Q: The target is a DUF982 domain-containing protein from Shinella: MRVPVLVDWPASVIVNLDELGGPQIVGSTREAAFLLMQFWPTRRGQAFGEALRLCADALDAHVDPKVARRAFLKAAEEAGIVVRLH

The starting design is an antibody Fv: VH: EVQLVQSGAEVKKPGESLKISCKGSGYTGSINGIGWVRQMPGKGLEWMGIIKLDISFTRYSPSFQGQVTISADKSITTAYLQWSSLKASDTAMYYCARFEFTGSESILHWGQGTLVTVSS VL: DIVMTQTPLSSPVTLGQPASISCRSSQSLPDLFGISMLYWLQQRPGQPPRLLIYEISKRYSGVPDRFSGSGAGTDFTLKISRVEAEDVGVYYCMQLEMFIGTFGGGTKVEIK

Backbone model:
Amino acid sequence: MRVPVLVDWPASVIVNLDELGGPQIVGSTREAAFLLMQFWPTRRGQAFGEALRLCADALDAHVDPKVARRAFLKAAEEAGIVVRLH
Amino acid sequence: EVQLVQSGAEVKKPGESLKISCKGSGYTGSINGIGWVRQMPGKGLEWMGIIKLDISFTRYSPSFQGQVTISADKSITTAYLQWSSLKASDTAMYYCARFEFTGSESILHWGQGTLVTVSS
Amino acid sequence: DIVMTQTPLSSPVTLGQPASISCRSSQSLPDLFGISMLYWLQQRPGQPPRLLIYEISKRYSGVPDRFSGSGAGTDFTLKISRVEAEDVGVYYCMQLEMFIGTFGGGTKVEIK
């Protein structure tokens, strides 16, 4: 049986990715890393680079997954794709 | 277990329309889609395109864009591959493949195939 | 489009001997974090494709450990350490970057 780490974030981040046709709910560092690598709207930006680094560190168990979540959220804000609840 | 069941074999004439189906079951990933793959007799595999069932978003390989229609009915977890006017060169085996990205894997599950024969 | 070039086209192998299949992509394929859209598939005669290896080197459930994948960048390899009669078939590499897939041309493995 698979699936040891499906959801390691306390709350999801929702991002609007045109390359995937709309909103994506992101609940884990592995999903975040996948979206950063495959479907991110830009490959430039300080927050994007930091998110890649911190997601890698979290997947390697060097930092808390919440650190990766925060970095991913900042990268999403940098790219202007965060879906916010008001 | 994820299972993909495709519709049965088809024998058609040039100019006829056709819609074949791929019904999936189970949900295990947050990022998934149903792809369609053509295999012409004695040839290799060719990716035609993919659909995300939850939002009906479709992406085609360039050589198949405009040549077929990929669609879905998410209420019954079914994807479709459709021709408006078949050609003899459409004779092939058509596979569906379910892509799933999970917290630990990025896997493909394959349907059994649908043989489409188009002849005068 | 990412072109996948697969060699050899045919690999006749004596039972119990190793086989090695190469796949080269026209562009570097990302594998950051060990997450990669690089797959190896087996198609036995008369059967649909079957997943062997995902993410370059990860064996799918139920795949014997005589199958191994390796590589990075543009160069990827599938090895069968000791070929058995049930391994006869065509093997494909495949990439699925951005959900636009492409396959290698296939390698026919057969017992000589």
């Amino acid at each position: 049986m698979r699936v040891p780490v499906l959801v390691d974030w306390p709350a999801s981040v929702i991002v609007n990715l045109d390359e995937l046709g709309g909103p994506q709910i992101v609940g884990s560092t592995r999903e975040a890393a996948f979206l950063l690598m495959q479907f991110w709207p830009t490959r430039r930006g300080q927050a994007f680079g930091e998110a890649l680094r911190l997601c890698a560190d979290a997947l390697d168990a060097h930092v808390d997954p919440k650190v990766a979540r925060r970095a991913f959220l900042k990268a999403a804000e940098e790219a202007g794709i965060v879906v916010r609840l008001h | 277990e994820v299972q993909l069941v495709q519709s049965g074999a088809e024998v058609k004439k040039p100019g006829e329309s056709l819609k074949i189906s791929c019904k999936g079951s189970g949900y295990t990933g947050s990022i998934n889609g149903i792809g369609w793959v053509r295999q012409m007799p004695g040839k290799g595999l060719e990716w035609m395109g993919i659909i995300k069932l939850d939002i009906s978003f479709t992406r085609y390989s360039p050589s198949f864009q405009g040549q077929v229609t990929i669609s879905a009915d998410k209420s019954i977890t079914t994807a479709y591959l459709q021709w408006s006017s078949l050609k003899a060169s459409d004779t092939a085996m058509y596979y569906c493949a379910r892509f799933e990205f999970t917290g630990s894997e990025s896997i493909l599950h394959w349907g059994q195939g649908t043989l489409v024969t188009v002849s005068s | 489009d990412i072109v996948m070039t697969q060699t050899p086209l045919s690999s006749p192998v004596t039972l119990g001997q190793p086989a090695s299949i190469s796949c080269r992509s026209s562009q570097s394929l990302p594998d950051l974090f060990g997450i990669s859209m690089l797959y190896w598939l087996q198609q036995r005669p008369g059967q649909p494709p079957r997943l062997l290896i995902y993410e370059i080197s990860k064996r799918y459930s139920g795949v014997p450990d005589r199958f191994s994948g390796s590589g990075a960048g543009t160069d990827f390899t599938l090895k069968i350490s000791r070929v058995e009669a049930e391994d006869v078939g065509v093997y494909y590499c495949m990439q699925l970057e951005m959900f636009i897939g492409t396959f290698g041309g296939g390698t026919k493995v057969e017992i000589k």

How does it sit?

A: Every structure and binding outcome here comes from computation, not experiment. HC and LC mark the heavy and light chains, residues without a prefix are the target's, and numbering is sequential along each chain.

Both antibody chains meet the target helix carrying R30, F34, M37 and Q38. HC CDR2 covers E19 to G21, while LC CDR1 reaches the helical stretch from L52 to L59. This is our first parent, meaning the best design so far, on which each replacement is made.

Q: LC L96, in CDR3, only grazes Q38. What does LC L96D do?

A: It is predicted to destabilize the complex severely. No reliable pose emerges, but a charge here may disturb the packing that supports the loop.

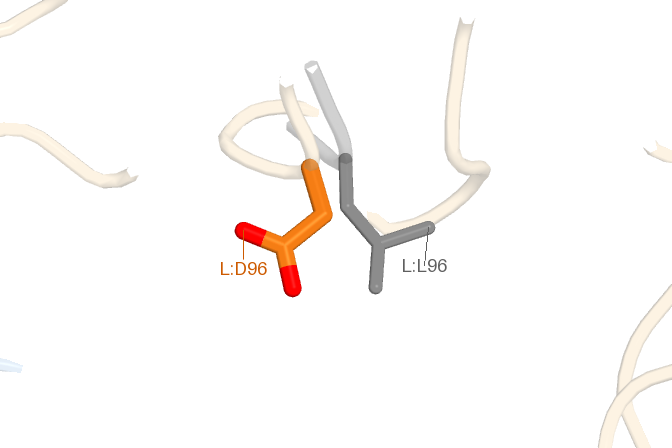
LC L96D on the parent's pose, with the old side chain gray, the new orange, and target residues, blue in other close-ups, too distant to appear. Throughout, dashed lines are the polar contacts of just the one model drawn; the description keeps to bonds found in a majority of the models.

Q: HC I31, in CDR1, rests against F34 and L35. What about HC I31Y?

A: Computed binding goes down. The pose is uncertain, so it is only a guess that tyrosine is too bulky for this patch.

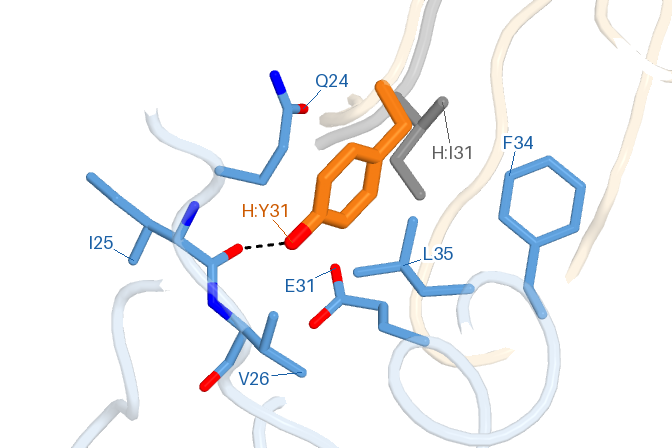
HC I31Y with Q24, E31, F34 and L35.

Q: LC F33, in CDR1, contacts A33, M37, L52, C55, A56 and L59. How does LC F33G fare?

A: It is a far better predicted binder and becomes the parent. Glycine merely brushes A56 and L59, but LC L32 now reaches A33 and LC I35 reaches L59. Removing the ring probably lets these neighbors settle closer to the helices.

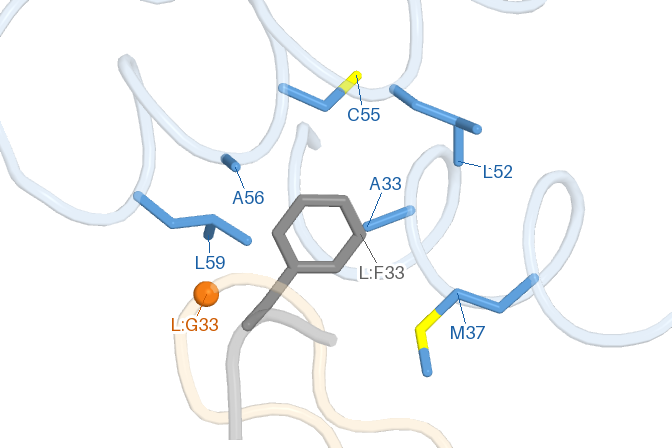
LC F33G with A33, M37, L52, C55, A56 and L59.

Q: HC F101, in CDR3, lies against R30, E31 and F34. And HC F101L?

A: Computed binding holds about level, so the parent stays. Leucine keeps those partners, and LC F99 gains contact with F34. A nonpolar side chain seems sufficient, even without a ring.

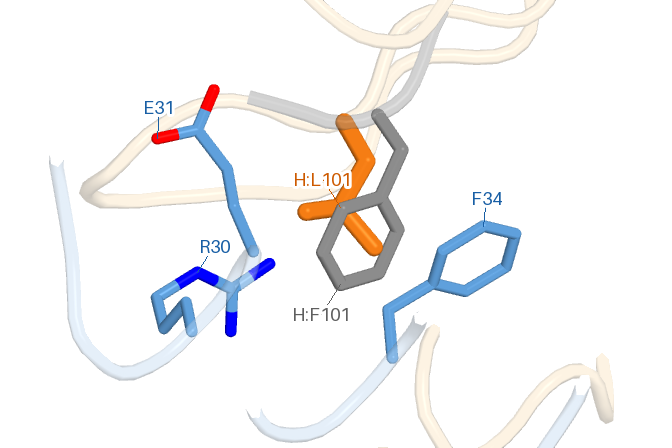
HC F101L with R30, E31 and F34.

Q: In this parent, HC S104 in CDR3 touches L6. What follows from HC S104G?

A: The design is a poorer predicted binder. Glycine loses L6 and only skims R30, and its flexibility may also loosen the loop.

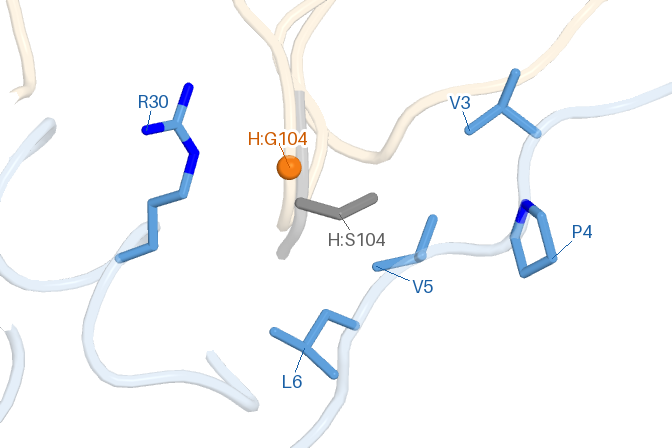
HC S104G with P4, L6 and R30.

Q: HC R59, in CDR2, forms a salt bridge with E19. Does HC R59K change anything?

A: Computed binding hardly moves, and arginine stays. Lysine makes the same bridge, suggesting that either positive side chain serves.

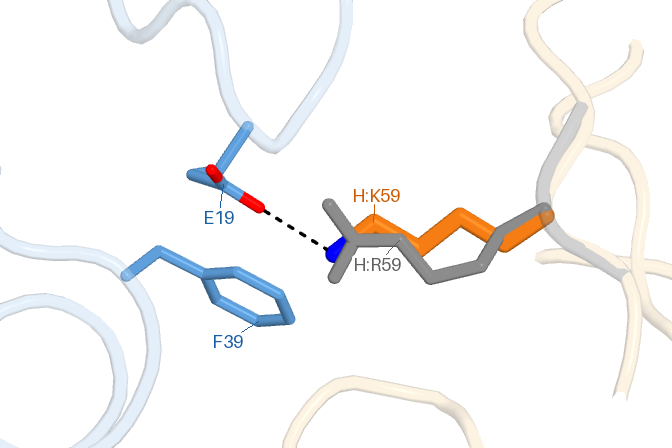
HC R59K with E19 and F39.

Q: Back at HC F101, against R30, E31 and F34, what does HC F101Y do?

A: Computed binding goes down sharply. Tyrosine retains R30 and F34 but loses E31. Since leucine is tolerated, the likely trouble is the added hydroxyl, which may lack room or be costly to bury.

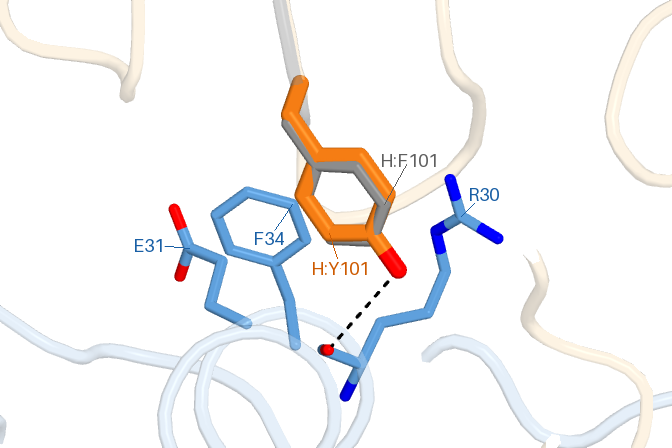
HC F101Y with R30, E31 and F34.

Q: HC I31 now touches E31 as well as F34 and L35. How about HC I31Q?

A: It is predicted to destabilize the complex. Glutamine keeps F34 and hydrogen-bonds to Q24, but gives up E31 and L35. The pose shifts, and HC F57 loses G21. The new bond apparently cannot repay the lost packing.

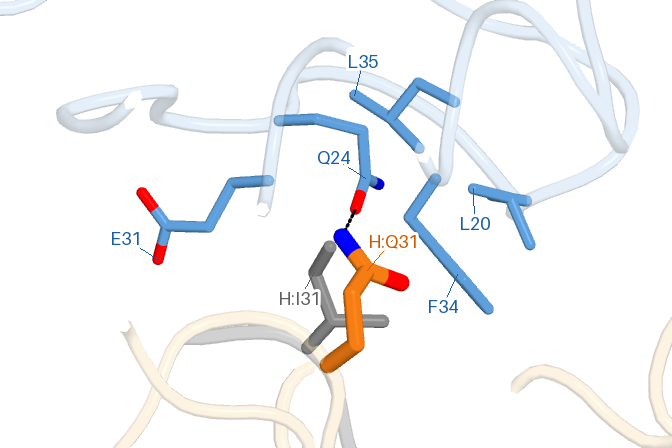
HC I31Q with Q24, E31, F34 and L35.

Q: LC M98, in CDR3, leans on F39 and makes a backbone hydrogen bond to Q38. What happens with LC M98K?

A: Computed binding goes up, and this design, which also carries LC F33G, becomes the parent. Lysine keeps the backbone bond but leaves F39, while LC F99 gains F34. The positive charge may help, though no salt bridge appears and the contacts do not clearly explain the gain.

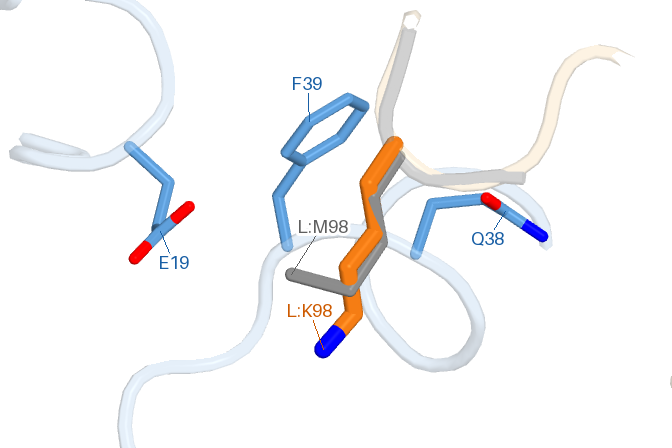
LC M98K with E19, Q38 and F39.

Q: LC I35, in CDR1, sits against R30, M37 and L59. What of LC I35L?

A: That gives a poorer predicted binder. Leucine keeps R30 and M37 and adds A33 and F34, but loses L59. Isoleucine's branching may be better shaped to span the two helical stretches.

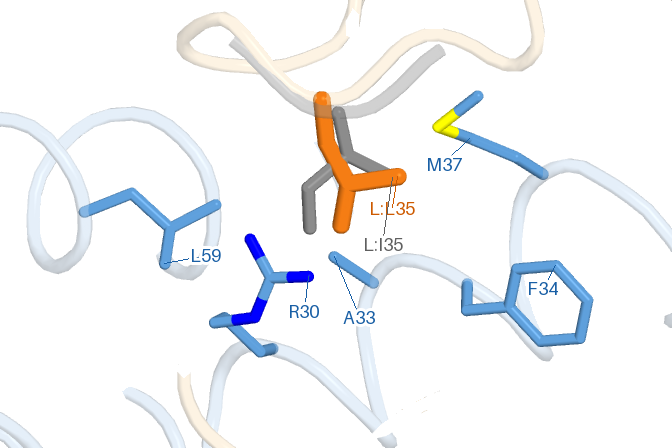
LC I35L with R30, A33, F34, M37 and L59.

Q: LC F99, in CDR3, meets L20, F34 and F39. Where does LC F99V lead?

A: Computed binding goes down. Valine reaches only F39, and is probably too short to cover this hydrophobic cluster.

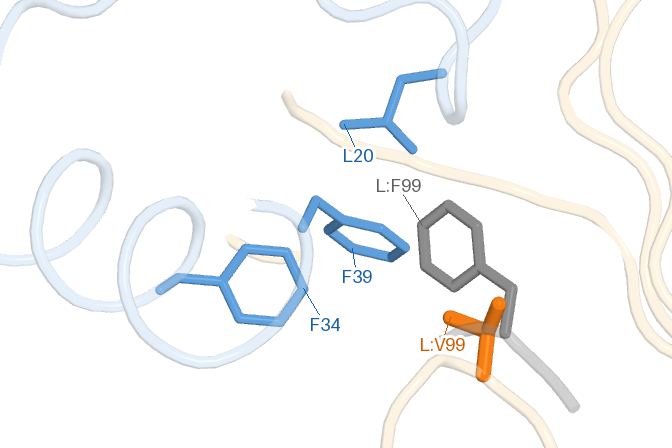
LC F99V with L20, F34 and F39.

Q: HC T102, in CDR3, hydrogen-bonds to R30 through its backbone. And HC T102S?

A: Predicted stability is essentially unchanged, and the parent stands. Serine preserves the backbone bond, so threonine's methyl group seems to contribute little.

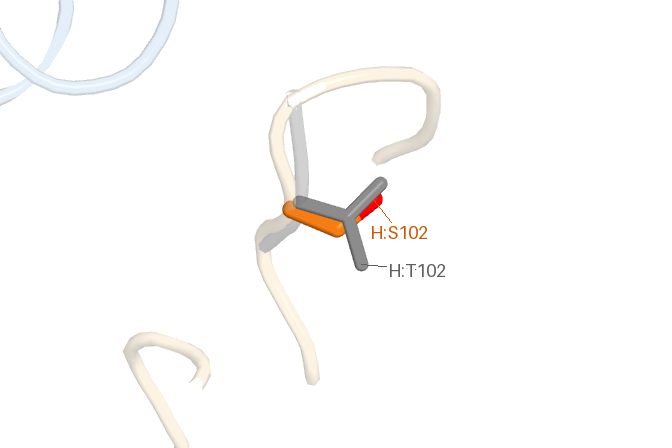
HC T102S, with no target residue near enough to draw.

Q: LC G33 lightly touches A56, L59 and D60. What does LC G33W bring?

A: The replacement is predicted to destabilize the complex. Tryptophan lies against those same residues and even hydrogen-bonds to the A56 backbone. Like the original phenylalanine, it may prop the loop away from its best fit, despite making contacts of its own.

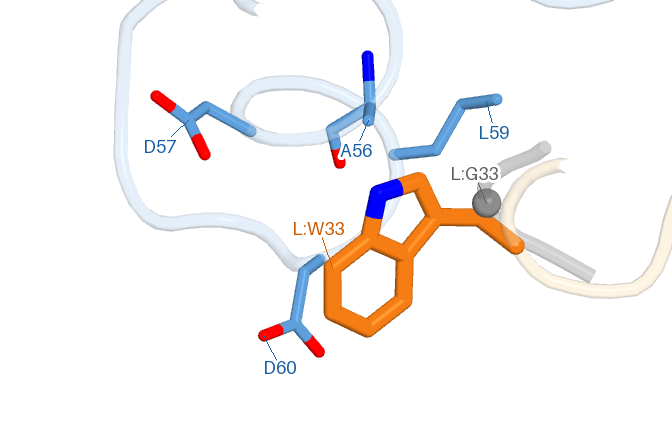
LC G33W with A56, D57, L59 and D60.

Q: HC I55, in CDR2, rests on G21. How does HC I55E do?

A: It is a comparable predicted binder and is not carried forward. Glutamate finds no lasting partner, and HC S56 picks up G21 as HC F57 loses it. This position probably lies at the rim, where a charge can face water.

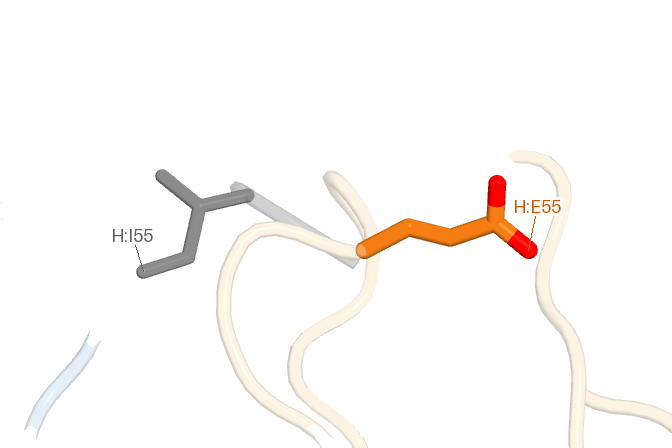
HC I55E with the parent laid onto the new pose and no target residue near enough to draw.

Q: Returning to LC I35 and its contacts with R30, M37 and L59, what about LC I35E?

A: It is a much poorer predicted binder. Glutamate holds no consistent contact, even with R30. LC K98 gains packing against Q38, but the hydrogen bonds from the HC G103 backbone to R30 and from LC E97 to Q38 disappear. A charge in this largely nonpolar site seems to unsettle the wider interface.

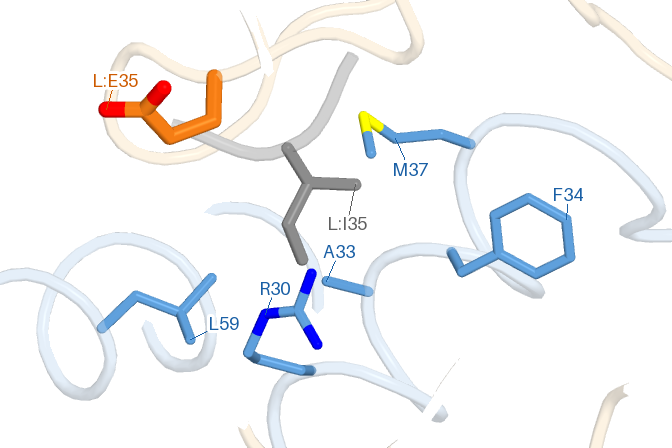
LC I35E with R30, A33, F34, M37 and L59.

Q: LC K98 bonds to Q38 through its backbone. What is the effect of LC K98N?

A: Computed binding goes down. Asparagine keeps that bond, so the contacts leave the result unexplained. Methionine and asparagine both trail lysine, which hints that charge matters.

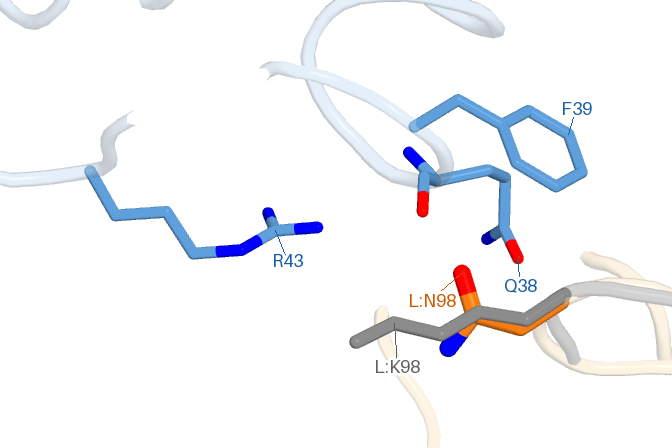
LC K98N with Q38, F39 and R43.

Q: LC E55, in CDR2, makes a salt bridge with R30. What about LC E55D?

A: Computed binding stays about the same, and glutamate is retained. Aspartate keeps the bridge, although HC F99 loses F34 and the backbones of HC G103 and HC E105 release R30. The charge pair may matter more than side-chain length, but why those losses cost so little is unclear.

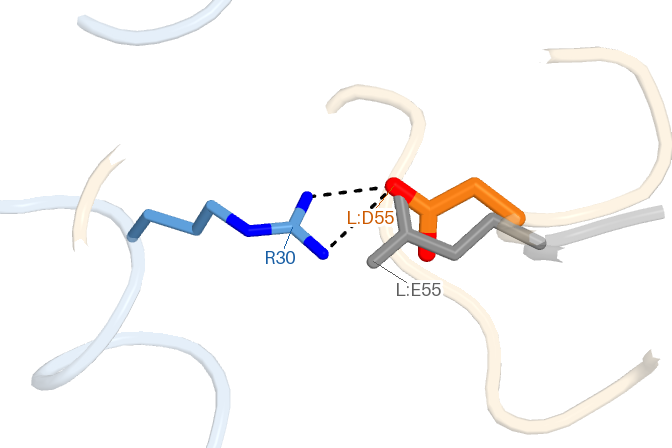
LC E55D with R30.

Q: Which design is best overall?

A: The one carrying LC F33G and LC M98K, a far better predicted binder than the start, with a confidently modelled interface: VH: EVQLVQSGAEVKKPGESLKISCKGSGYTGSINGIGWVRQMPGKGLEWMGIIKLDISFTRYSPSFQGQVTISADKSITTAYLQWSSLKASDTAMYYCARFEFTGSESILHWGQGTLVTVSS VL: DIVMTQTPLSSPVTLGQPASISCRSSQSLPDLGGISMLYWLQQRPGQPPRLLIYEISKRYSGVPDRFSGSGAGTDFTLKISRVEAEDVGVYYCMQLEKFIGTFGGGTKVEIK

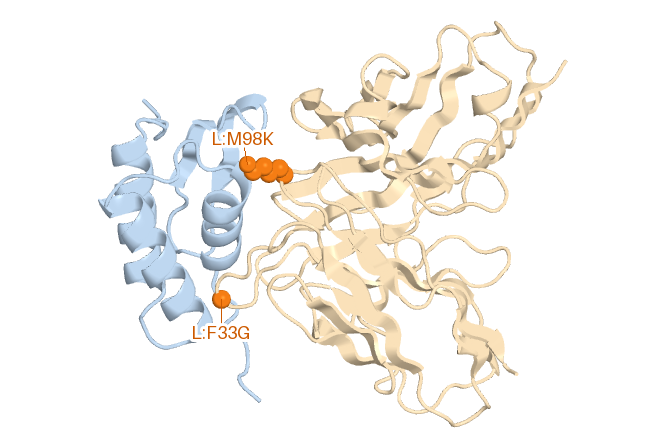
The whole final complex, with the target pale blue, the binder pale orange, and the replacements LC F33G and LC M98K as orange spheres.

Q: What does this target want from a binder?

A: The predictions favor well-fitted nonpolar side chains around F34 and M37: isoleucine at HC 31 and LC 35, phenylalanine or leucine at HC 101, and phenylalanine at LC 99. Polar contacts frame that core. R30 takes the HC CDR3 backbone and an acid at LC 55, E19 takes arginine or lysine at HC 59, and Q38 takes hydrogen bonds from LC CDR3.

They also favor glycine at LC 33, lysine at LC 98 and serine over glycine at HC 104, while tolerating glutamate at HC 55 and serine at HC 102. They disfavor large rings at LC 33, tyrosine or glutamine at HC 31, leucine at LC 35 and valine at LC 99. The heaviest predicted penalties come from tyrosine at HC 101 and an acid at LC 35 or LC 96.